Side-chain replacements in a minibinder against an ABM domain-containing protein

The target was an ABM domain-containing protein from a Chloroflexota bacterium.

Target sequence: MIVRALRLRVARPRVATFNALMRRQLALMREQPGLIYVRLARRILGDGGEEAILFEEWADADSLYAWVGPRLTEPRLVAGARELTEEIAVAHYEMLPEEGERDDAVDDQLPADVATPEFEGRAPGG

Starting binder sequence: RKYSKAFFVIWPSGKKLSEKQRKFLKKLRKKGVRVFVFYVDDEDLSSLKAFLLDKNGNLYELIEE

Predicted starting complex, target first:
């Protein structure tokens, strides 16, 4: 199991268009074989721009490779989205099995996108 | 076969999660929800550090590829 994170920065004038494109991105990705989970997190910066993190969880390297292609460090975003960003950083993390980890089914009633209400955010980077 | 749910936390580098937050995340983990904690630095996009919450409530740093 592989976690892929794209950390992106978008200037204020481009935020609305970027977020519309990212809705299309999420819809496309949810159709991809081997994608276990995808989520976009965003926060507003002090200058009105946004920072976003696209979390991707892939079942295995083969599924991720089929999605991204031969260069895993390249972002794969719907047309036009990359050009709207000021910066992109891509990272991958391999999940090692925990001792005693099982594949037992779990009830999916838990909120998958619960916000962190106790988060004491930093002032936007200036 | 269905995969277990995942919960993602984004947190400022150098700050600790509160006891209330730790209790909540530990409850999720005990229910089989995979819990990831990402520490970010507002001044450096490449500084992302990722952790998995284990069954005992300890953060286990993931190996960056």
């Amino acid at each position: 199991m592989i976690v892929r994170a794209l950390r992106l920065r978008v200037a204020r004038p481009r935020v609305a268009t970027f977020n519309a494109l990212m809705r299309r991105q999420l819809a496309l990705m949810r159709e991809q074989p081997g994608l276990i989970y995808v989520r976009l997190a965003r926060r507003i910066l002090g200058d009105g721009g946004e920072e976003a993190i696209l979390f991707e969880e892939w079942a295995d390297a083969d599924s991720l490779y089929a999605w991204v292609g031969p260069r895993l460090t390249e972002p794969r975003l719907v047309a036009g989205a990359r050009e709207l960003t000021e910066e992109i950083a891509v990272a991958h993390y391999e999940m090692l099995p925990e001792e005693g980890e099982r594949d037992d089914a779990v009830d999916d009633q838990l909120p998958a996108d619960v916000a962190t209400p106790e988060f004491e955010g930093r002032a936007p980077g200036g | 076969r269905k995969y277990s749910k995942a919960f993602f936390v984004i947190w400022p580098s150098g700050k600790k999660l509160s006891e209330k937050q730790r209790k909540f995340l530990k409850k999720l983990r005990k229910k089989g929800v995979r819990v990831f904690v990402f520490y970010v630095d507002d001044e450096d996009l490449s500084s992302l550090k990722a952790f998995l919450l284990d069954k005992n409530g300890n953060l286990y740093e993931l190996i960056e590829e």

All structures and effects on binding described here are computed estimates, presumably reasonable ones, and none was measured.

Q21R+F38L was a predicted loss for binding relative to the starting binder, the initial baseline. It put a positive charge in the binder's first helix and removed an aromatic ring from its second strand. Neither sequence could be placed reliably on the target, so contacts offered no explanation.

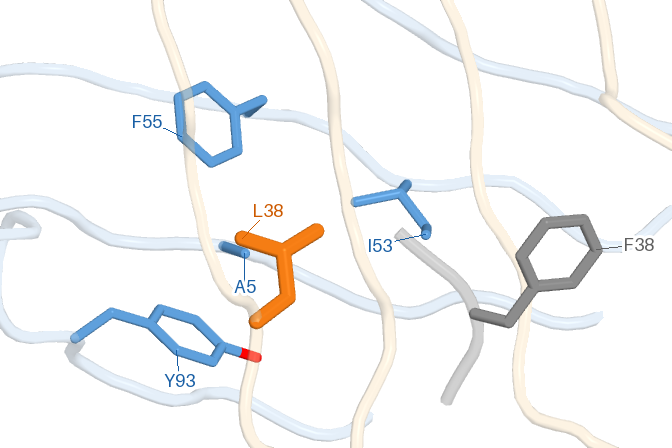
F38L near target A5, I53, F55 and Y93, with the old binder laid onto the new pose; in the close-ups the old side chain is gray, the new one orange and the target's residues blue. The close-ups each come from a single predicted structure, whose polar contacts are dashed; the discussion ignores those that don't recur across predictions.

I10G+F24W against the baseline gave the predicted advantage to the baseline. Glycine stripped a side chain from the first strand, and tryptophan enlarged one on the helix. Glycine generally destabilizes strands, but with no dependable pose the cause remained open.

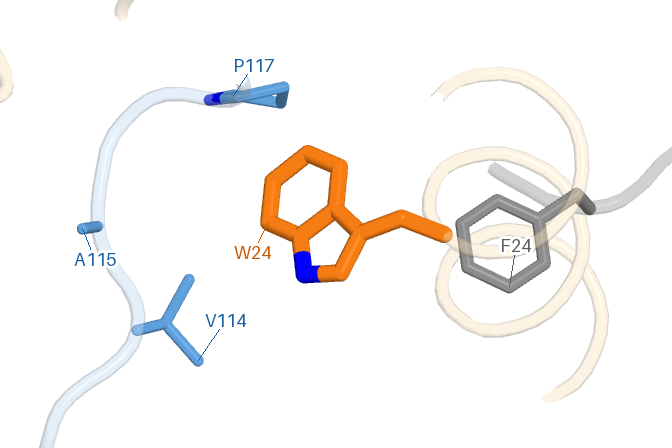
F24W near target V114, A115 and P117, with the old binder laid onto the new pose.

L52W+E64W was modelled as an affinity-reducing change. Large indole rings in the third strand and the binder's tail left its position on the target unresolved.

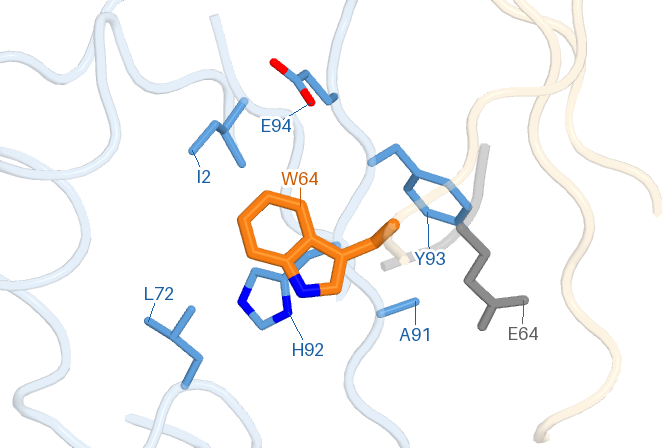
E64W with target I2, H92, Y93 and E94.

Given R1V+F36L, the design was expected to fall short of the baseline. It lost a positive charge at the amino terminus and a ring on the second strand, again without settling into a pose.

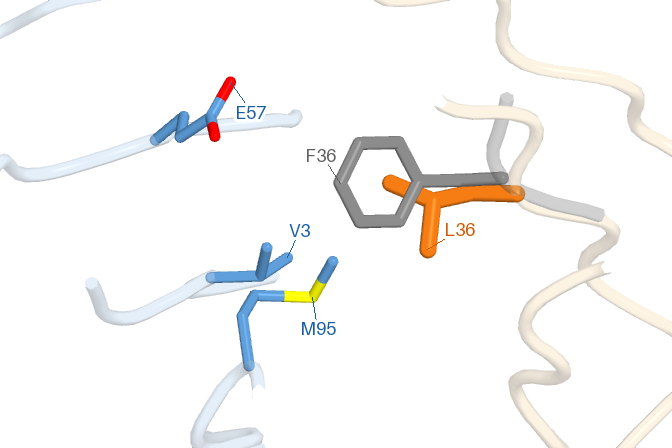
F36L with target V3, E57 and M95.

Predicted binding dropped with K20H+L52N+I63W. The helix lost a lysine, the third strand gained a polar amide and the tail became bulkier. The placement was too uncertain to interpret.

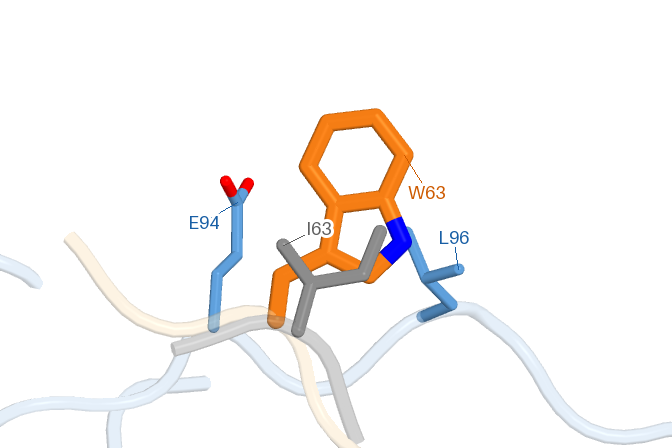
I63W with target E94 and L96.

The computed verdict on Q21Y+R34H was that binding worsened. These replacements put rings on the helix and second strand in place of flexible polar side chains, and no trustworthy interface emerged.

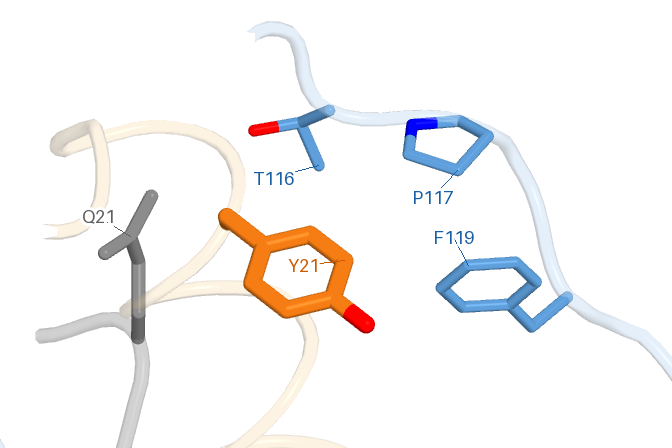
Q21Y near target T116, P117 and F119, with the old binder laid onto the new pose.

A6Y+D44M counted as a loss for predicted binding. A large aromatic entered the first strand and methionine replaced an acidic loop residue, but the added nonpolar surface brought no defined pose.

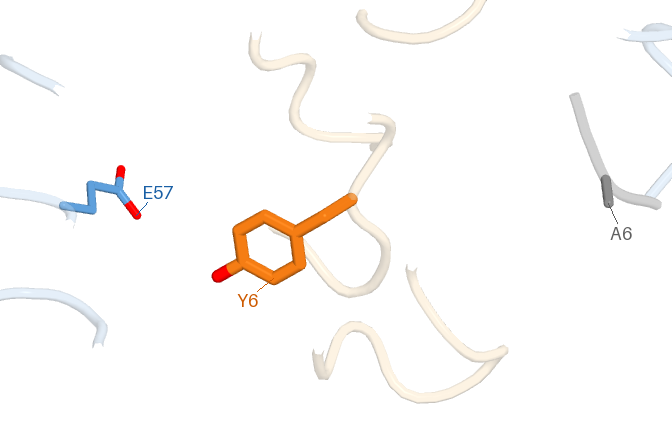
A6Y near target E57, with the old binder laid onto the new pose.

Between Q21L+R34E and the baseline, the predicted advantage lay with the baseline. The helix became more hydrophobic and a charge on the second strand was reversed. There were no reliable contacts to say which mattered.

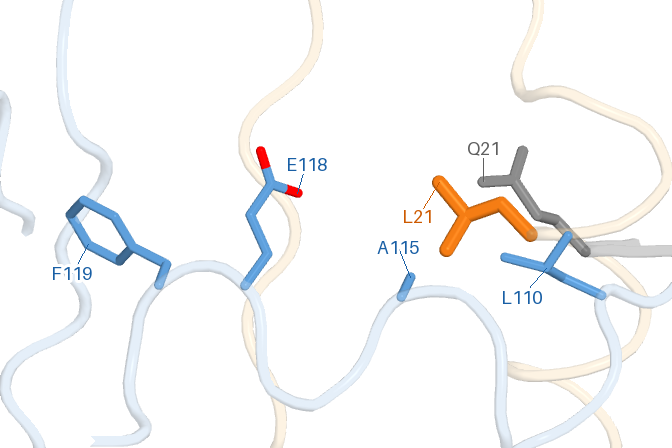
Q21L with target L110, A115, E118 and F119.

A6F+F24V was predicted to reduce affinity. It added a ring to the first strand and took one from the helix, and the binder's placement stayed uncertain.

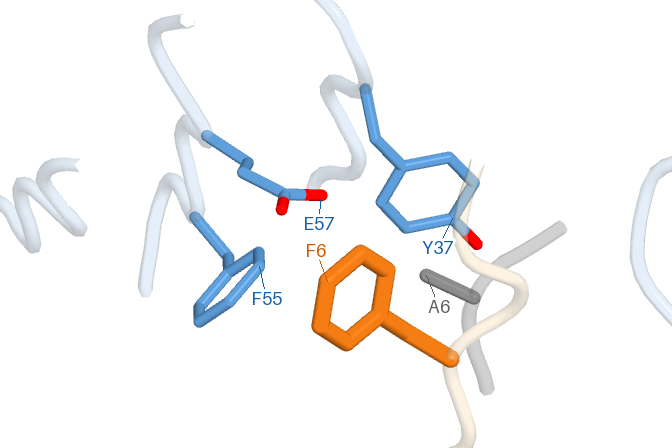
A6F with target Y37, F55 and E57.

With A6V+L45I, the design was expected to surpass the baseline, and it was carried forward. A well-defined pose now appeared. Binder V6, on the first strand, lay against target Y37 and F55 and made a backbone hydrogen bond with Y37. Binder I45, in a loop, nestled among target R7, L8, R9, E87 and A89, with a backbone hydrogen bond to R7.

Valine favors strand conformations and may have fitted the target's aromatic pair better than alanine or the bulky tyrosine and phenylalanine tried earlier. Isoleucine could cover the hydrocarbon stems of the target's charged residues. Because the replacements arrived together, neither could be credited alone.

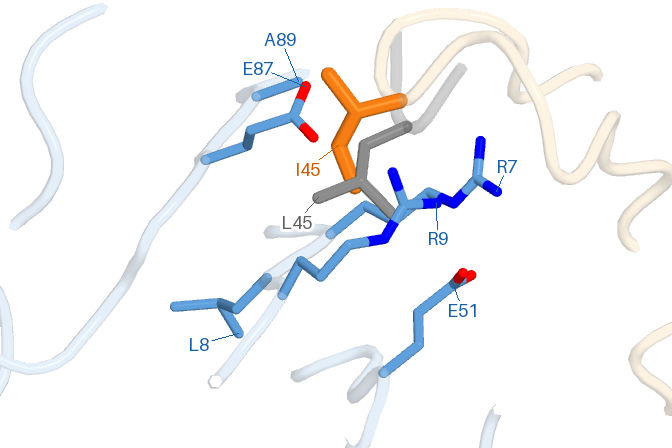
L45I with target R7, L8, R9, E87 and A89.

Predicted binding fell steeply with V33Q+K49A, and the defined pose disappeared. In the baseline, the binder's loop residue V33 had no consistent target contact, and its third-strand K49 only grazed target Y93. Such sparse contacts did not explain the loss, which may instead have involved the binder's own fold.

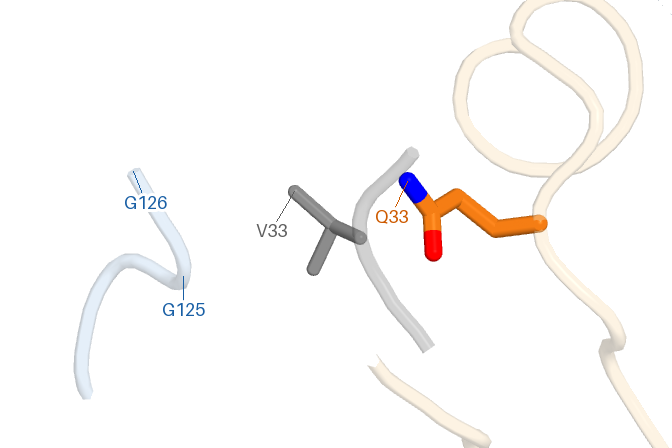
V33Q near target G125 and G126, with the variant laid onto the earlier design's pose.

For L48M+E64P, the computed verdict was improved binding, and this design became the baseline. Binder M48 kept the backbone hydrogen bond that leucine had made with target Y93 and added packing against target A5, R7, A89 and A91. A longer, flexible side chain plausibly reached better over this alanine-rich patch of sheet. Binder P64 rested on target Y93 as glutamate had, while removing a charge and presumably stiffening the tail. The pose also shifted and binder F24 met target T116, so the gain had several possible sources.

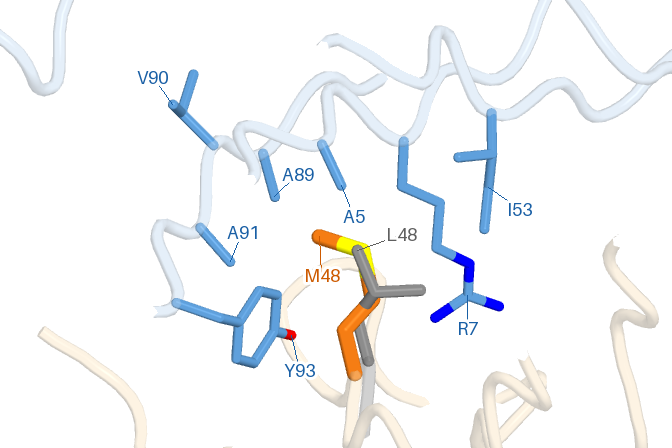
L48M with target A5, R7, A89, A91 and Y93.

F8I+E65I was a large predicted gain for binding and was adopted. At the end of the binder, E65 had sat close to the like-charged target E94. Isoleucine removed that likely repulsion, kept the backbone pairing with target H92 and extended the packing to target I2 and Y93. On the first strand, binder I8 still touched target R39, A41 and F55 but gave up phenylalanine's contact with I53. Binder F36 also lost touch with target V3. The contacts made E65I the more obvious explanation, although it was never tested alone.

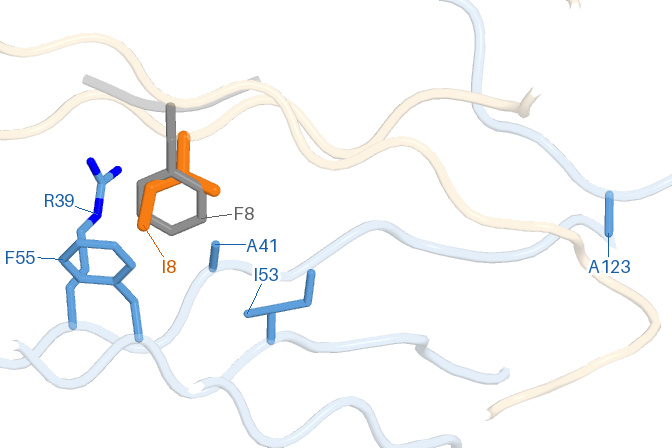
F8I with target R39, A41, I53 and F55.

L17V+D42V+I45S against the baseline gave a wide predicted advantage to the baseline, which was retained. All three replacements lay in binder loops. V17 no longer held leucine's contact with target F119. V42 escaped an unfavorable approach to target E51, but forfeited aspartate's salt bridge with target R43 and backbone hydrogen bond to R9. Serine at 45 kept only packing against target R7, losing the backbone hydrogen bond and the rest of isoleucine's broad footprint.

Elsewhere, binder F38 parted from target Y93 and binder S47 lost its hydrogen bond to target R7. New contacts from binder K5 to target D108 and binder I10 to target A52 apparently could not compensate.

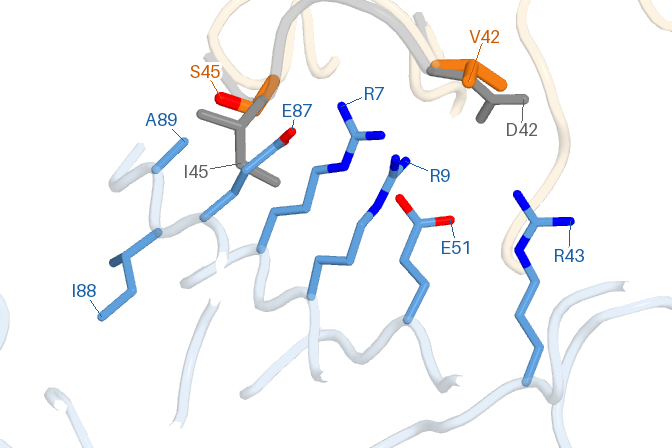
I45S and D42V with target R7, R9, R43, E51, E87 and A89.

R1S+I8V+I63R was modelled as an affinity-enhancing change and became the baseline. Binder R63 preserved the backbone hydrogen bond to target E94 and added a salt bridge with it, a charge match unavailable to isoleucine or the earlier tryptophan. The smaller binder V8 let go of target R39 but stayed on A41 and F55. Binder position 1 made no lasting contact before or after.

Binder F7, I10 and K31 picked up target L110, A52 and P111, respectively, while binder V33 lost target L110 and binder M48 lost target A5. The salt bridge was a plausible contributor, but its effect was not isolated.

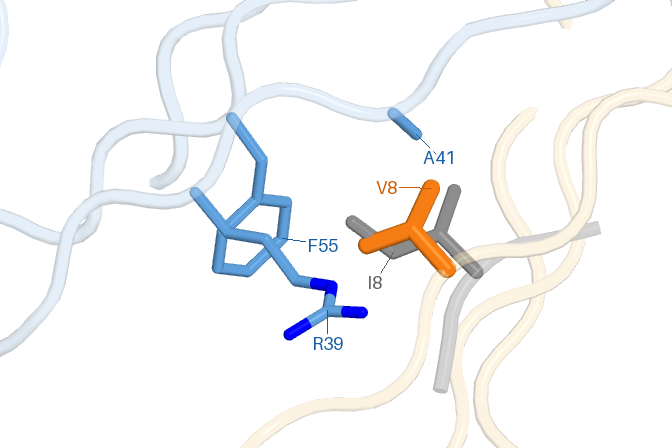
I8V with target R39, A41 and F55.

Given V6Q+V9L+F36K, the design was expected to fall far short of the baseline, and it was discarded. All three replacements lay in binder strands. Q6 kept target Y37 but exchanged F55 for a hydrogen bond to target E57. K36 formed a salt bridge with that same glutamate, abandoning phenylalanine's packing on target F55 and M95. L9 merely brushed target E118, whereas valine had rested on F119.

The pose shifted, and binder F7 lost target L110 while binder V8 and I10 left target A41. Binder I10 reached target F55, and binder R34 and L62 reached target M95, but these contacts and the new polar bonds seemed a poor trade for the original hydrophobic fit.

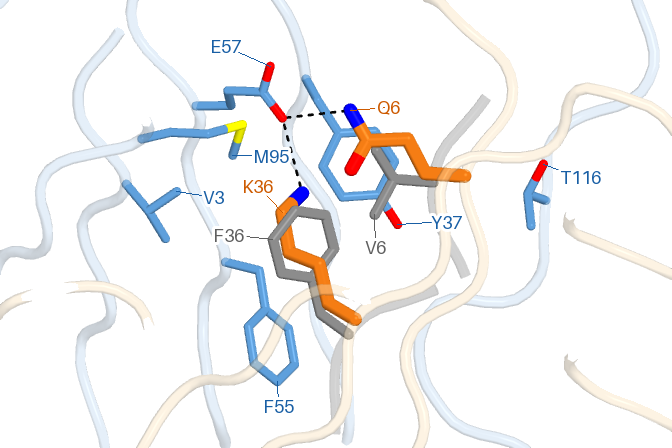
V6Q and F36K with target Y37, F55, E57 and M95.

The best design overall carried R1S+A6V+F8V+L45I+L48M+I63R+E64P+E65I. It had a confidently modelled interface and was predicted to bind far better than the starting binder.

Final binder sequence: SKYSKVFVVIWPSGKKLSEKQRKFLKKLRKKGVRVFVFYVDDEDISSMKAFLLDKNGNLYELRPI

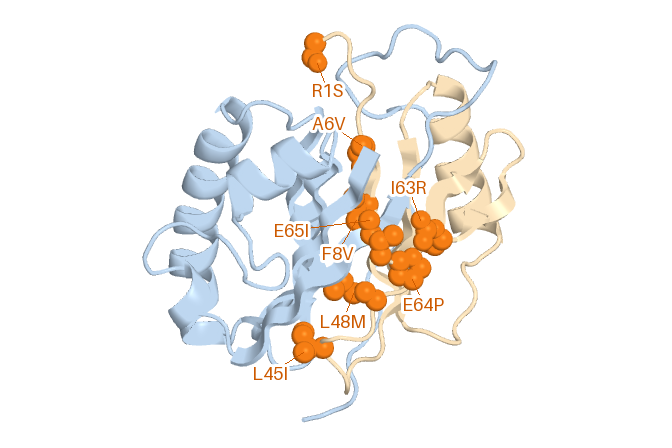
The final complex, with the target pale blue, the binder pale orange and the side chains that differ from the start as orange spheres.

For this target, the predictions favor a nonpolar face laid across its sheet. Compact, branched side chains at binder positions 6, 8 and 10 cover target Y37, F55, A41 and I53, alongside binder F36 and F38 on target F55, M95 and Y93. Binder I45 and M48 supply aliphatic packing around target R7 and A89, with backbone hydrogen bonds securing their loop. Binder V9, W11, L17, F24 and L25 gather around F119 in the target's tail.

Charges appear most useful when they complement the target without displacing this packing, as with binder D42 at target R43, R34 at target E57 and R63 at target E94. The binder's tail is best paired by its backbone to target H92 and E94 and capped with a hydrophobic residue at 65. Since all replacements were tested in combination, the cautions are inferences: avoid an acid beside target E94, large rings at binder position 6, shortened side chains at 17 and 45, polar residues at 6 and 36, and assuming that residues with little target contact, such as binder V33 and K49, are free to change.